# Mutating a minibinder against a family 1 glycosyltransferase

The target is a glycosyltransferase family 1 protein from a Verrucomicrobiota bacterium.

Target sequence: MPTVVLSAFNVANFPEGGGHFWVYLQYVLGLRQLGCDVYWLEGFRTTGRVEEEEAALATFRERTEAYGLGGKLAVYLTHGHLAHGNGTPRRATW

Starting minibinder: SRKIILFIVFGEVSEEIDDTLEVFKEIIKIALENGVDEVGIIAPKSLKKDLKKLDDYGVKKYFVDN

The two are predicted to dock like this:
Amino acid sequence: MPTVVLSAFNVANFPEGGGHFWVYLQYVLGLRQLGCDVYWLEGFRTTGRVEEEEAALATFRERTEAYGLGGKLAVYLTHGHLAHGNGTPRRATW
Amino acid sequence: SRKIILFIVFGEVSEEIDDTLEVFKEIIKIALENGVDEVGIIAPKSLKKDLKKLDDYGVKKYFVDN
């Protein structure tokens, strides 16, 4: 039974949005139906607005937990202002 | 089996593609250094040229006609 880390990006930045979340979720559900253990690795774009971003991540965590992803979510931060690829991924709490 | 796969799904890229690819290069590097067995990418055919920048990492790429 494979473990699959699904690499998603910029979903948690729009926690009330639907399109990209549901696309990635269909992969999660389909891979689970195939017998895989699935983890969600989320790239979160930060612009330094800490309170709004923390709220977005909290909503995203709740939303993913509703679909059995509790304990299977990892988030890393990227900066939009580091557009030339010099941003260092930094592990965030899950 | 205990096979661990990093699976990357590219859709429409709403940001600068070069910066996005630099982030994924780092993620792929970290994953391979930490025992991930395989890296797979699914992406639109329109990104085929851009994704050649990941060839050095030995990833398996699958392109779709979206």

Nothing here is measured: every structure and every effect on binding is a computer prediction.

## Round 1: E16Q

Q: Is the loop mutation E16Q predicted to reduce the binder's affinity for the target?

A: No, predicted affinity stays about as it is. Neither glutamate nor glutamine makes a lasting target contact here, which may be why removing the charge matters little. The starting design remains the running best.

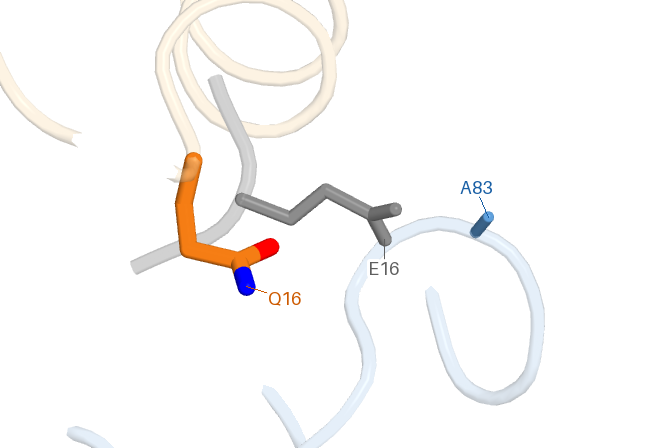
E16Q near target A83, with the old side chain gray, the new one orange and the target's residues blue. Each close-up shows one of several predicted models, with close polar atoms joined by dashes; the text counts only contacts that most of the models share.

## Round 2: V9L

Q: Does V9L, in the binder's first strand, weaken predicted binding?

A: Yes, it does. Binder V9 rests against target Y24 and Y27, and its backbone hydrogen-bonds to Y24. Leucine keeps both tyrosines and reaches target L6, but loses the hydrogen bond. The longer side chain may push the backbone out of position. V9 stays.

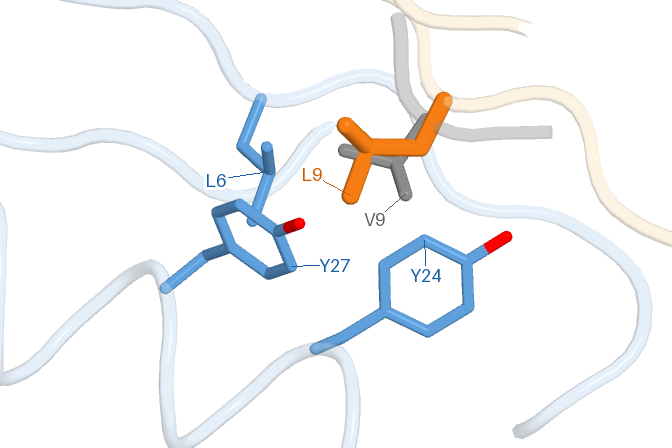
V9L with target L6, Y24 and Y27.

## Round 3: G11I

Q: Could the loop mutation G11I give the binder a tighter modelled hold on the target?

A: Yes, a tighter hold is predicted. Glycine has no consistent contact, whereas isoleucine nestles against target H20, V23 and Y24, probably covering helix surface that glycine leaves bare. Binder V9 also gains a backbone hydrogen bond with target S7, and binder V23 meets target L82. G11I is carried forward.

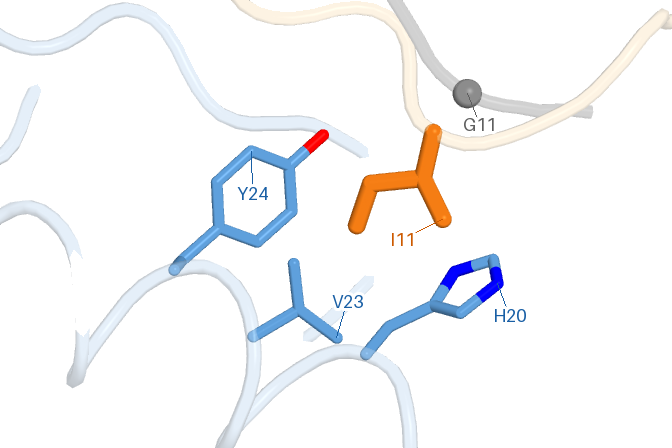
G11I with target H20, V23 and Y24.

## Round 4: L6Q, V9A and F24M

Q: Where does the variant with L6Q, V9A and F24M stand relative to the running best in predicted binding?

A: Far behind, and in a different pose. In the binder's first strand, Q6 gives up leucine's packing against target V5 and only grazes target T3. Binder A9 makes backbone hydrogen bonds with target V5 and S7 but loses target Y24 and Y27. In the first helix, position 24 moves from target F9 to L41. Less hydrophobic bulk may leave the strand poorly anchored, though no single mutation can be blamed. All are dropped.

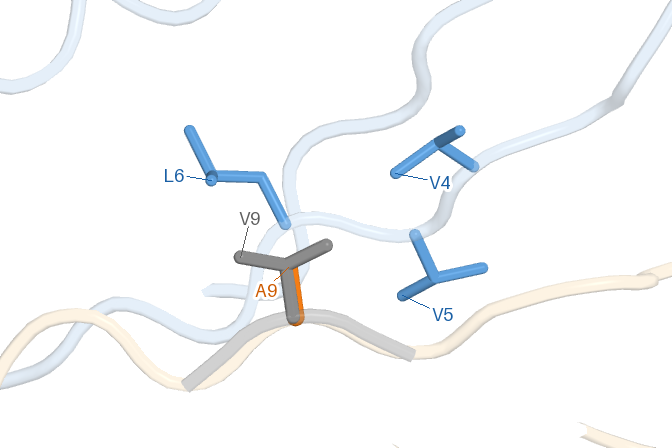
V9A with target V4, V5 and L6, the old binder overlaid on the new pose.

## Round 5: E16K

Q: What is the predicted effect of E16K on binding?

A: Neutral. Lysine, like glutamate, finds no steady partner from this loop position. Elsewhere, binder E15 gains a salt bridge with target R45 and binder V23 meets target F9, without evident benefit. E16 stays.

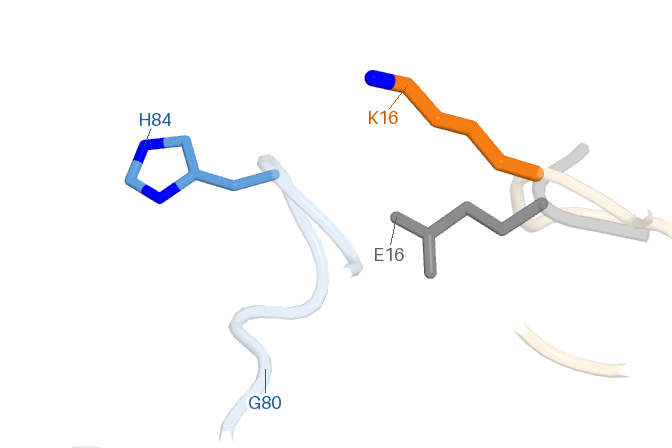
E16K near target G80 and H84.

## Round 6: E22R

Q: Is E22R, in the first helix, expected to make this binder stickier to the target?

A: No, it is modelled as about equally sticky. Glutamate has no regular contact and arginine merely brushes target N86, suggesting a position at the fringe of the interface. E22 stays.

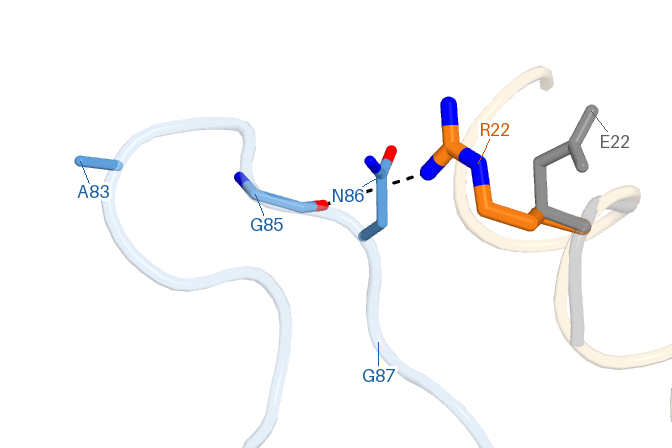
E22R near target A83, G85, N86 and G87.

## Round 7: F7Q

Q: Does F7Q, in the first strand, reduce the binder's computed affinity?

A: Yes, by a lot. Binder F7 lies against target L6 and Y27 while its backbone pairs with target V5 and S7. Glutamine loses that packing, and the binder takes another pose, with Q7 pairing with target T3 and V5. A polar amide probably suits this hydrophobic patch too poorly to keep the strands aligned. The mutation is dropped.

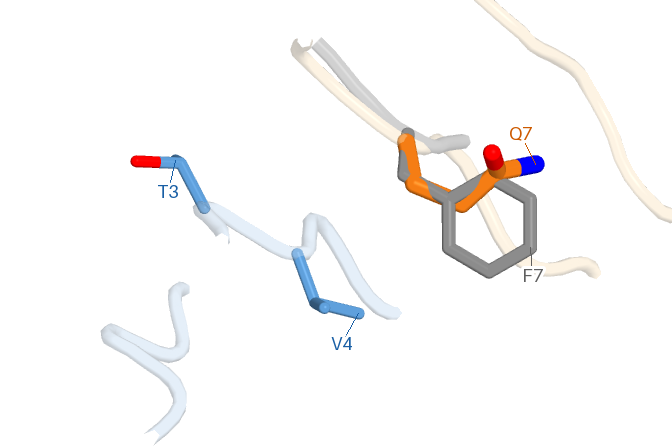
F7Q with target T3 and V4, the old binder overlaid on the new pose.

## Round 8: F7L

Q: Does F7L weaken predicted binding?

A: No, it strengthens it. Leucine preserves the backbone hydrogen bonds with target V5 and S7 and the contact with target L6, while trading target Y27 for V4. Taken with F7Q, this suggests that the site needs a hydrophobic side chain and fits a branched one better than a ring. F7L joins G11I in the running best.

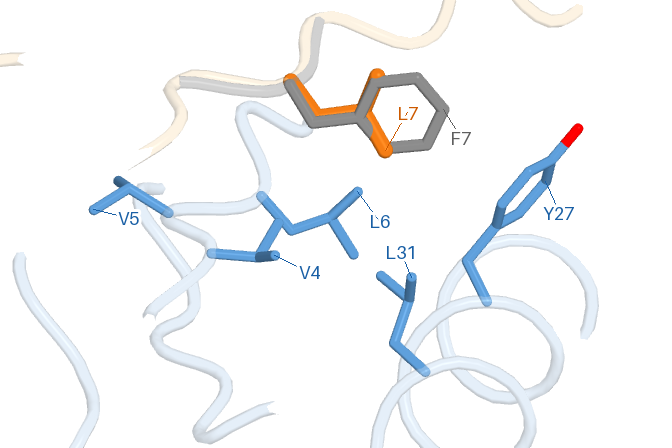
F7L with target V4, V5, L6, Y27 and L31.

## Round 9: E12S, E33K and K61Y

Q: Could E12S, E33K and K61Y together give the binder a tighter predicted hold?

A: No, the modelled hold stays similar. Binder E12, in a loop, leans on target H20, which the shorter serine hardly reaches. Position 33 in the first helix and position 61 in the third strand have no stable target contact before or after. None of these mutations is kept.

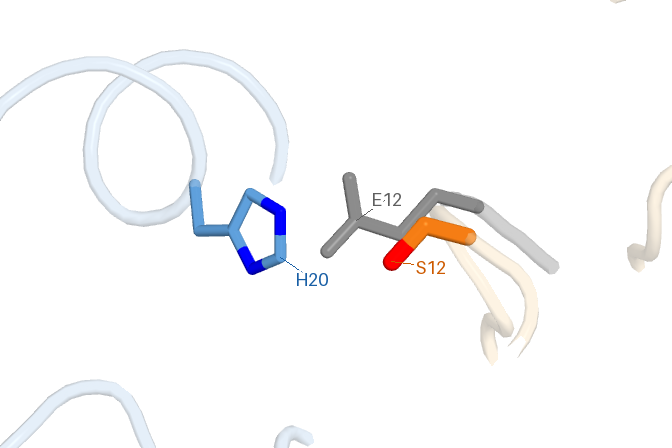
E12S with target H20.

## Round 10: V23A

Q: Where does the V23A variant stand against the running best in computed binding?

A: Behind it. From the first helix, binder V23 presses against target Y76 and T78, whereas alanine contacts target F9 instead. Binder E26 and I27 also lose target P89. Valine's extra bulk seems to help seat the helix, and V23 stays.

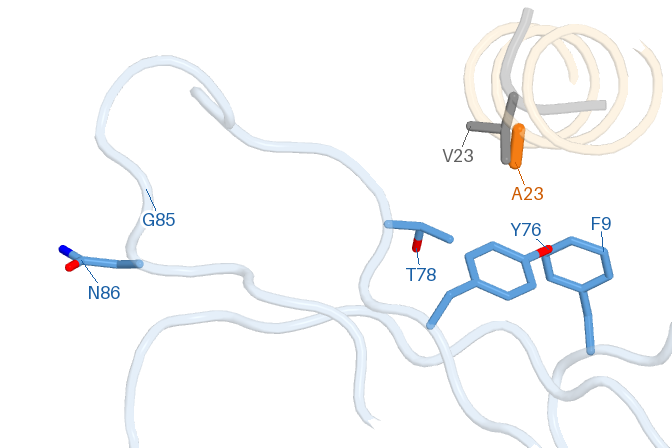
V23A with target F9, Y76, T78, G85 and N86.

## Round 11: I8V, F24A and E26V

Q: What is the modelled effect of I8V, F24A and E26V on binding?

A: Positive. On the binder's first strand, V8 keeps target S7 and adds target F9. In the helix, A24 scarcely reaches F9, which F24 had rested against, while binder T20 now meets it. Position 26 keeps target P89, though binder I27 loses it. Removing the bulky ring may let target F9 settle between strand and helix, but this round cannot separate the mutations. All three are carried forward.

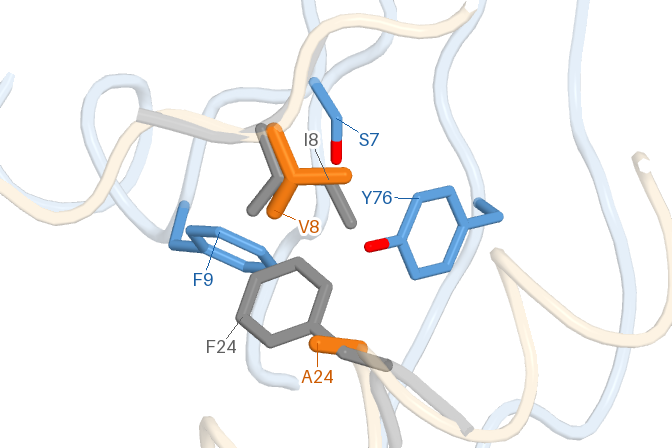
I8V and F24A with target S7, F9 and Y76.

## Round 12: L6T

Q: Is L6T, in the first strand, predicted to make this binder stickier?

A: No, it is computed to be far less sticky. Leucine's packing against target V5 gives way to backbone hydrogen bonds from threonine to target T3 and V5. Binder L7 loses target L6, while binder I27 gains target L41. The smaller, more polar side chain may alter the strand pairing at the expense of hydrophobic contact. Binder L6 stays.

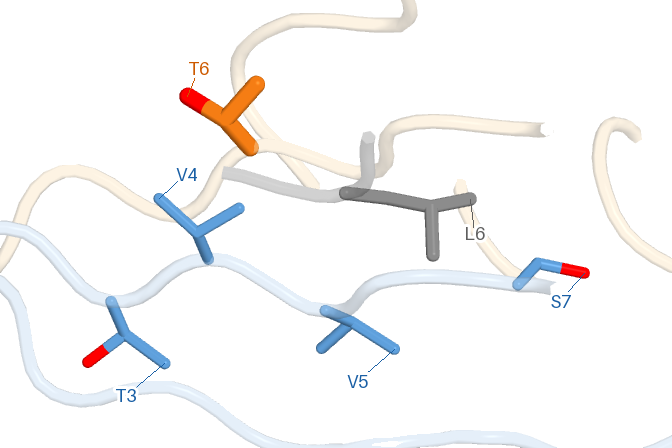
L6T with target T3, V4, V5 and S7.

## Round 13: V26E

Q: Does V26E reduce the binder's predicted affinity?

A: No, it leaves it much the same. The restored glutamate only skims target P89, where valine sat snugly, and binder I27 picks up target L41. This suggests that E26V is not essential to the gain in round 11. V26 stays.

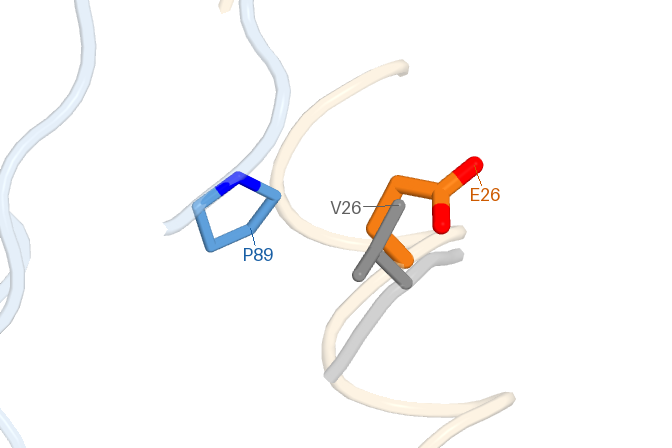
V26E with target P89.

## Round 14: D19E

Q: Does D19E, in the first helix, weaken modelled binding?

A: No, predicted binding looks unaffected. Both acidic side chains form a salt bridge with target R45, and the longer glutamate also touches target G80. Either length apparently serves, and D19 stays.

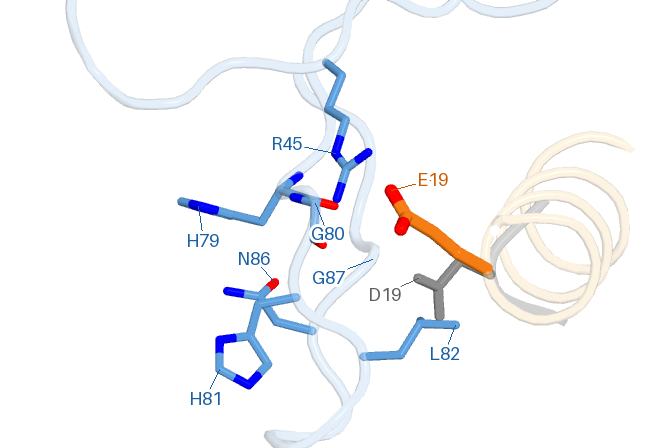
D19E with target R45, G80 and nearby residues.

## Round 15: V8I

Q: Could V8I give the binder a tighter computed hold?

A: No, the predicted hold is similar. Both branched side chains lie against target S7 and F9, and V8 stays. Since reversing either I8V or E26V changes little, F24A is the likeliest source of the gain in round 11, although it is not tested alone.

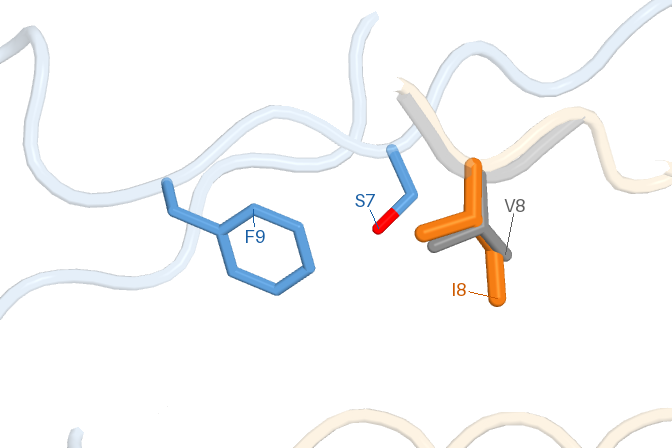
V8I with target S7 and F9.

## Round 16: V8M, T20Y and V26M

Q: Where does the variant with V8M, T20Y and V26M stand relative to the running best in predicted binding?

A: About level, although the pose shifts. Binder M8 packs against target V4 and L31 instead of S7 and F9, and its backbone pairs with target V5 and S7. Binder Y20 leaves target F9 for Y76 and S7, hydrogen-bonding to the serine, and binder M26 loses target P89.

Binder V9 loses its hydrogen bonds with target S7 and Y24, while binder F10 moves from target F9 to Y24. Binder E15 gains a salt bridge with target R45, and binder E16 meets target F9. Gains and losses may roughly cancel. None of these mutations is kept.

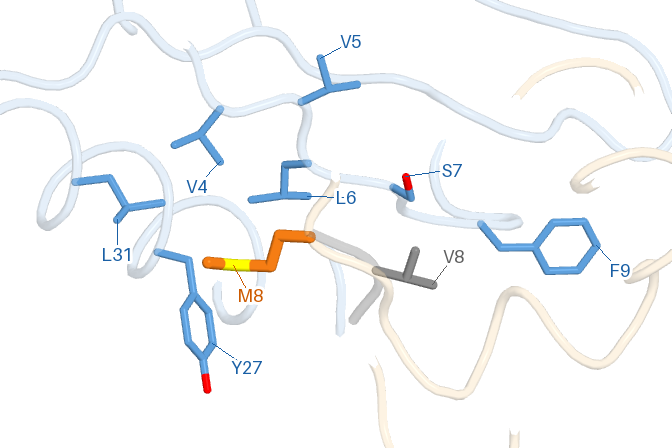
V8M with target V4, V5, L6, S7, F9, Y27 and L31.

## The final design

The overall best comes from round 11 and carries F7L, I8V, G11I, F24A and E26V. It is predicted to bind far better than the start, with a confidently modelled interface.

Final sequence: SRKIILLVVFIEVSEEIDDTLEVAKVIIKIALENGVDEVGIIAPKSLKKDLKKLDDYGVKKYFVDN

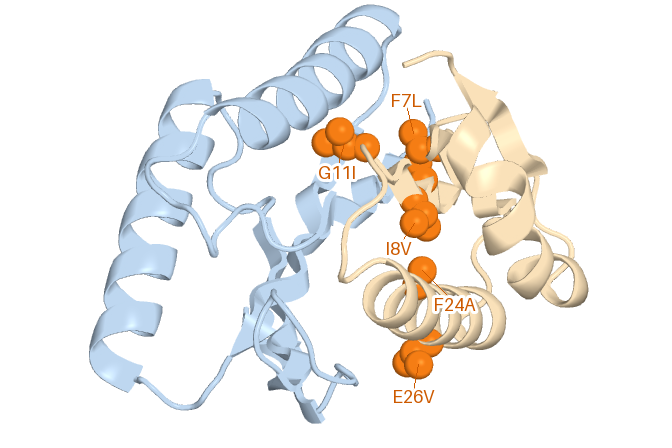
The final complex, with the target pale blue, the binder pale orange and the side chains that differ from the start as orange spheres.

## What this target wants from a binder

The predictions favor a binder strand whose positions 3, 5, 7 and 9 pair with the backbone of target T3, V5 and S7, supported by hydrophobic side chains. Of those tried, the preferred ones are leucine at binder positions 6 and 7, valine or isoleucine at 8, and valine at 9. Isoleucine at 11 extends the interface onto target H20, V23 and Y24.

On the binder's helix, they favor valine at 23 against target Y76 and T78, and probably a small residue at 24 beside target F9. Either acidic residue at 19 pairs with target R45. Binder positions 12, 16, 22, 26, 33 and 61 tolerate the mutations tried.

They argue against polar side chains at binder positions 6 and 7, leucine at 9 and alanine at 23. Backbone hydrogen bonds alone do not appear to make up for lost hydrophobic packing.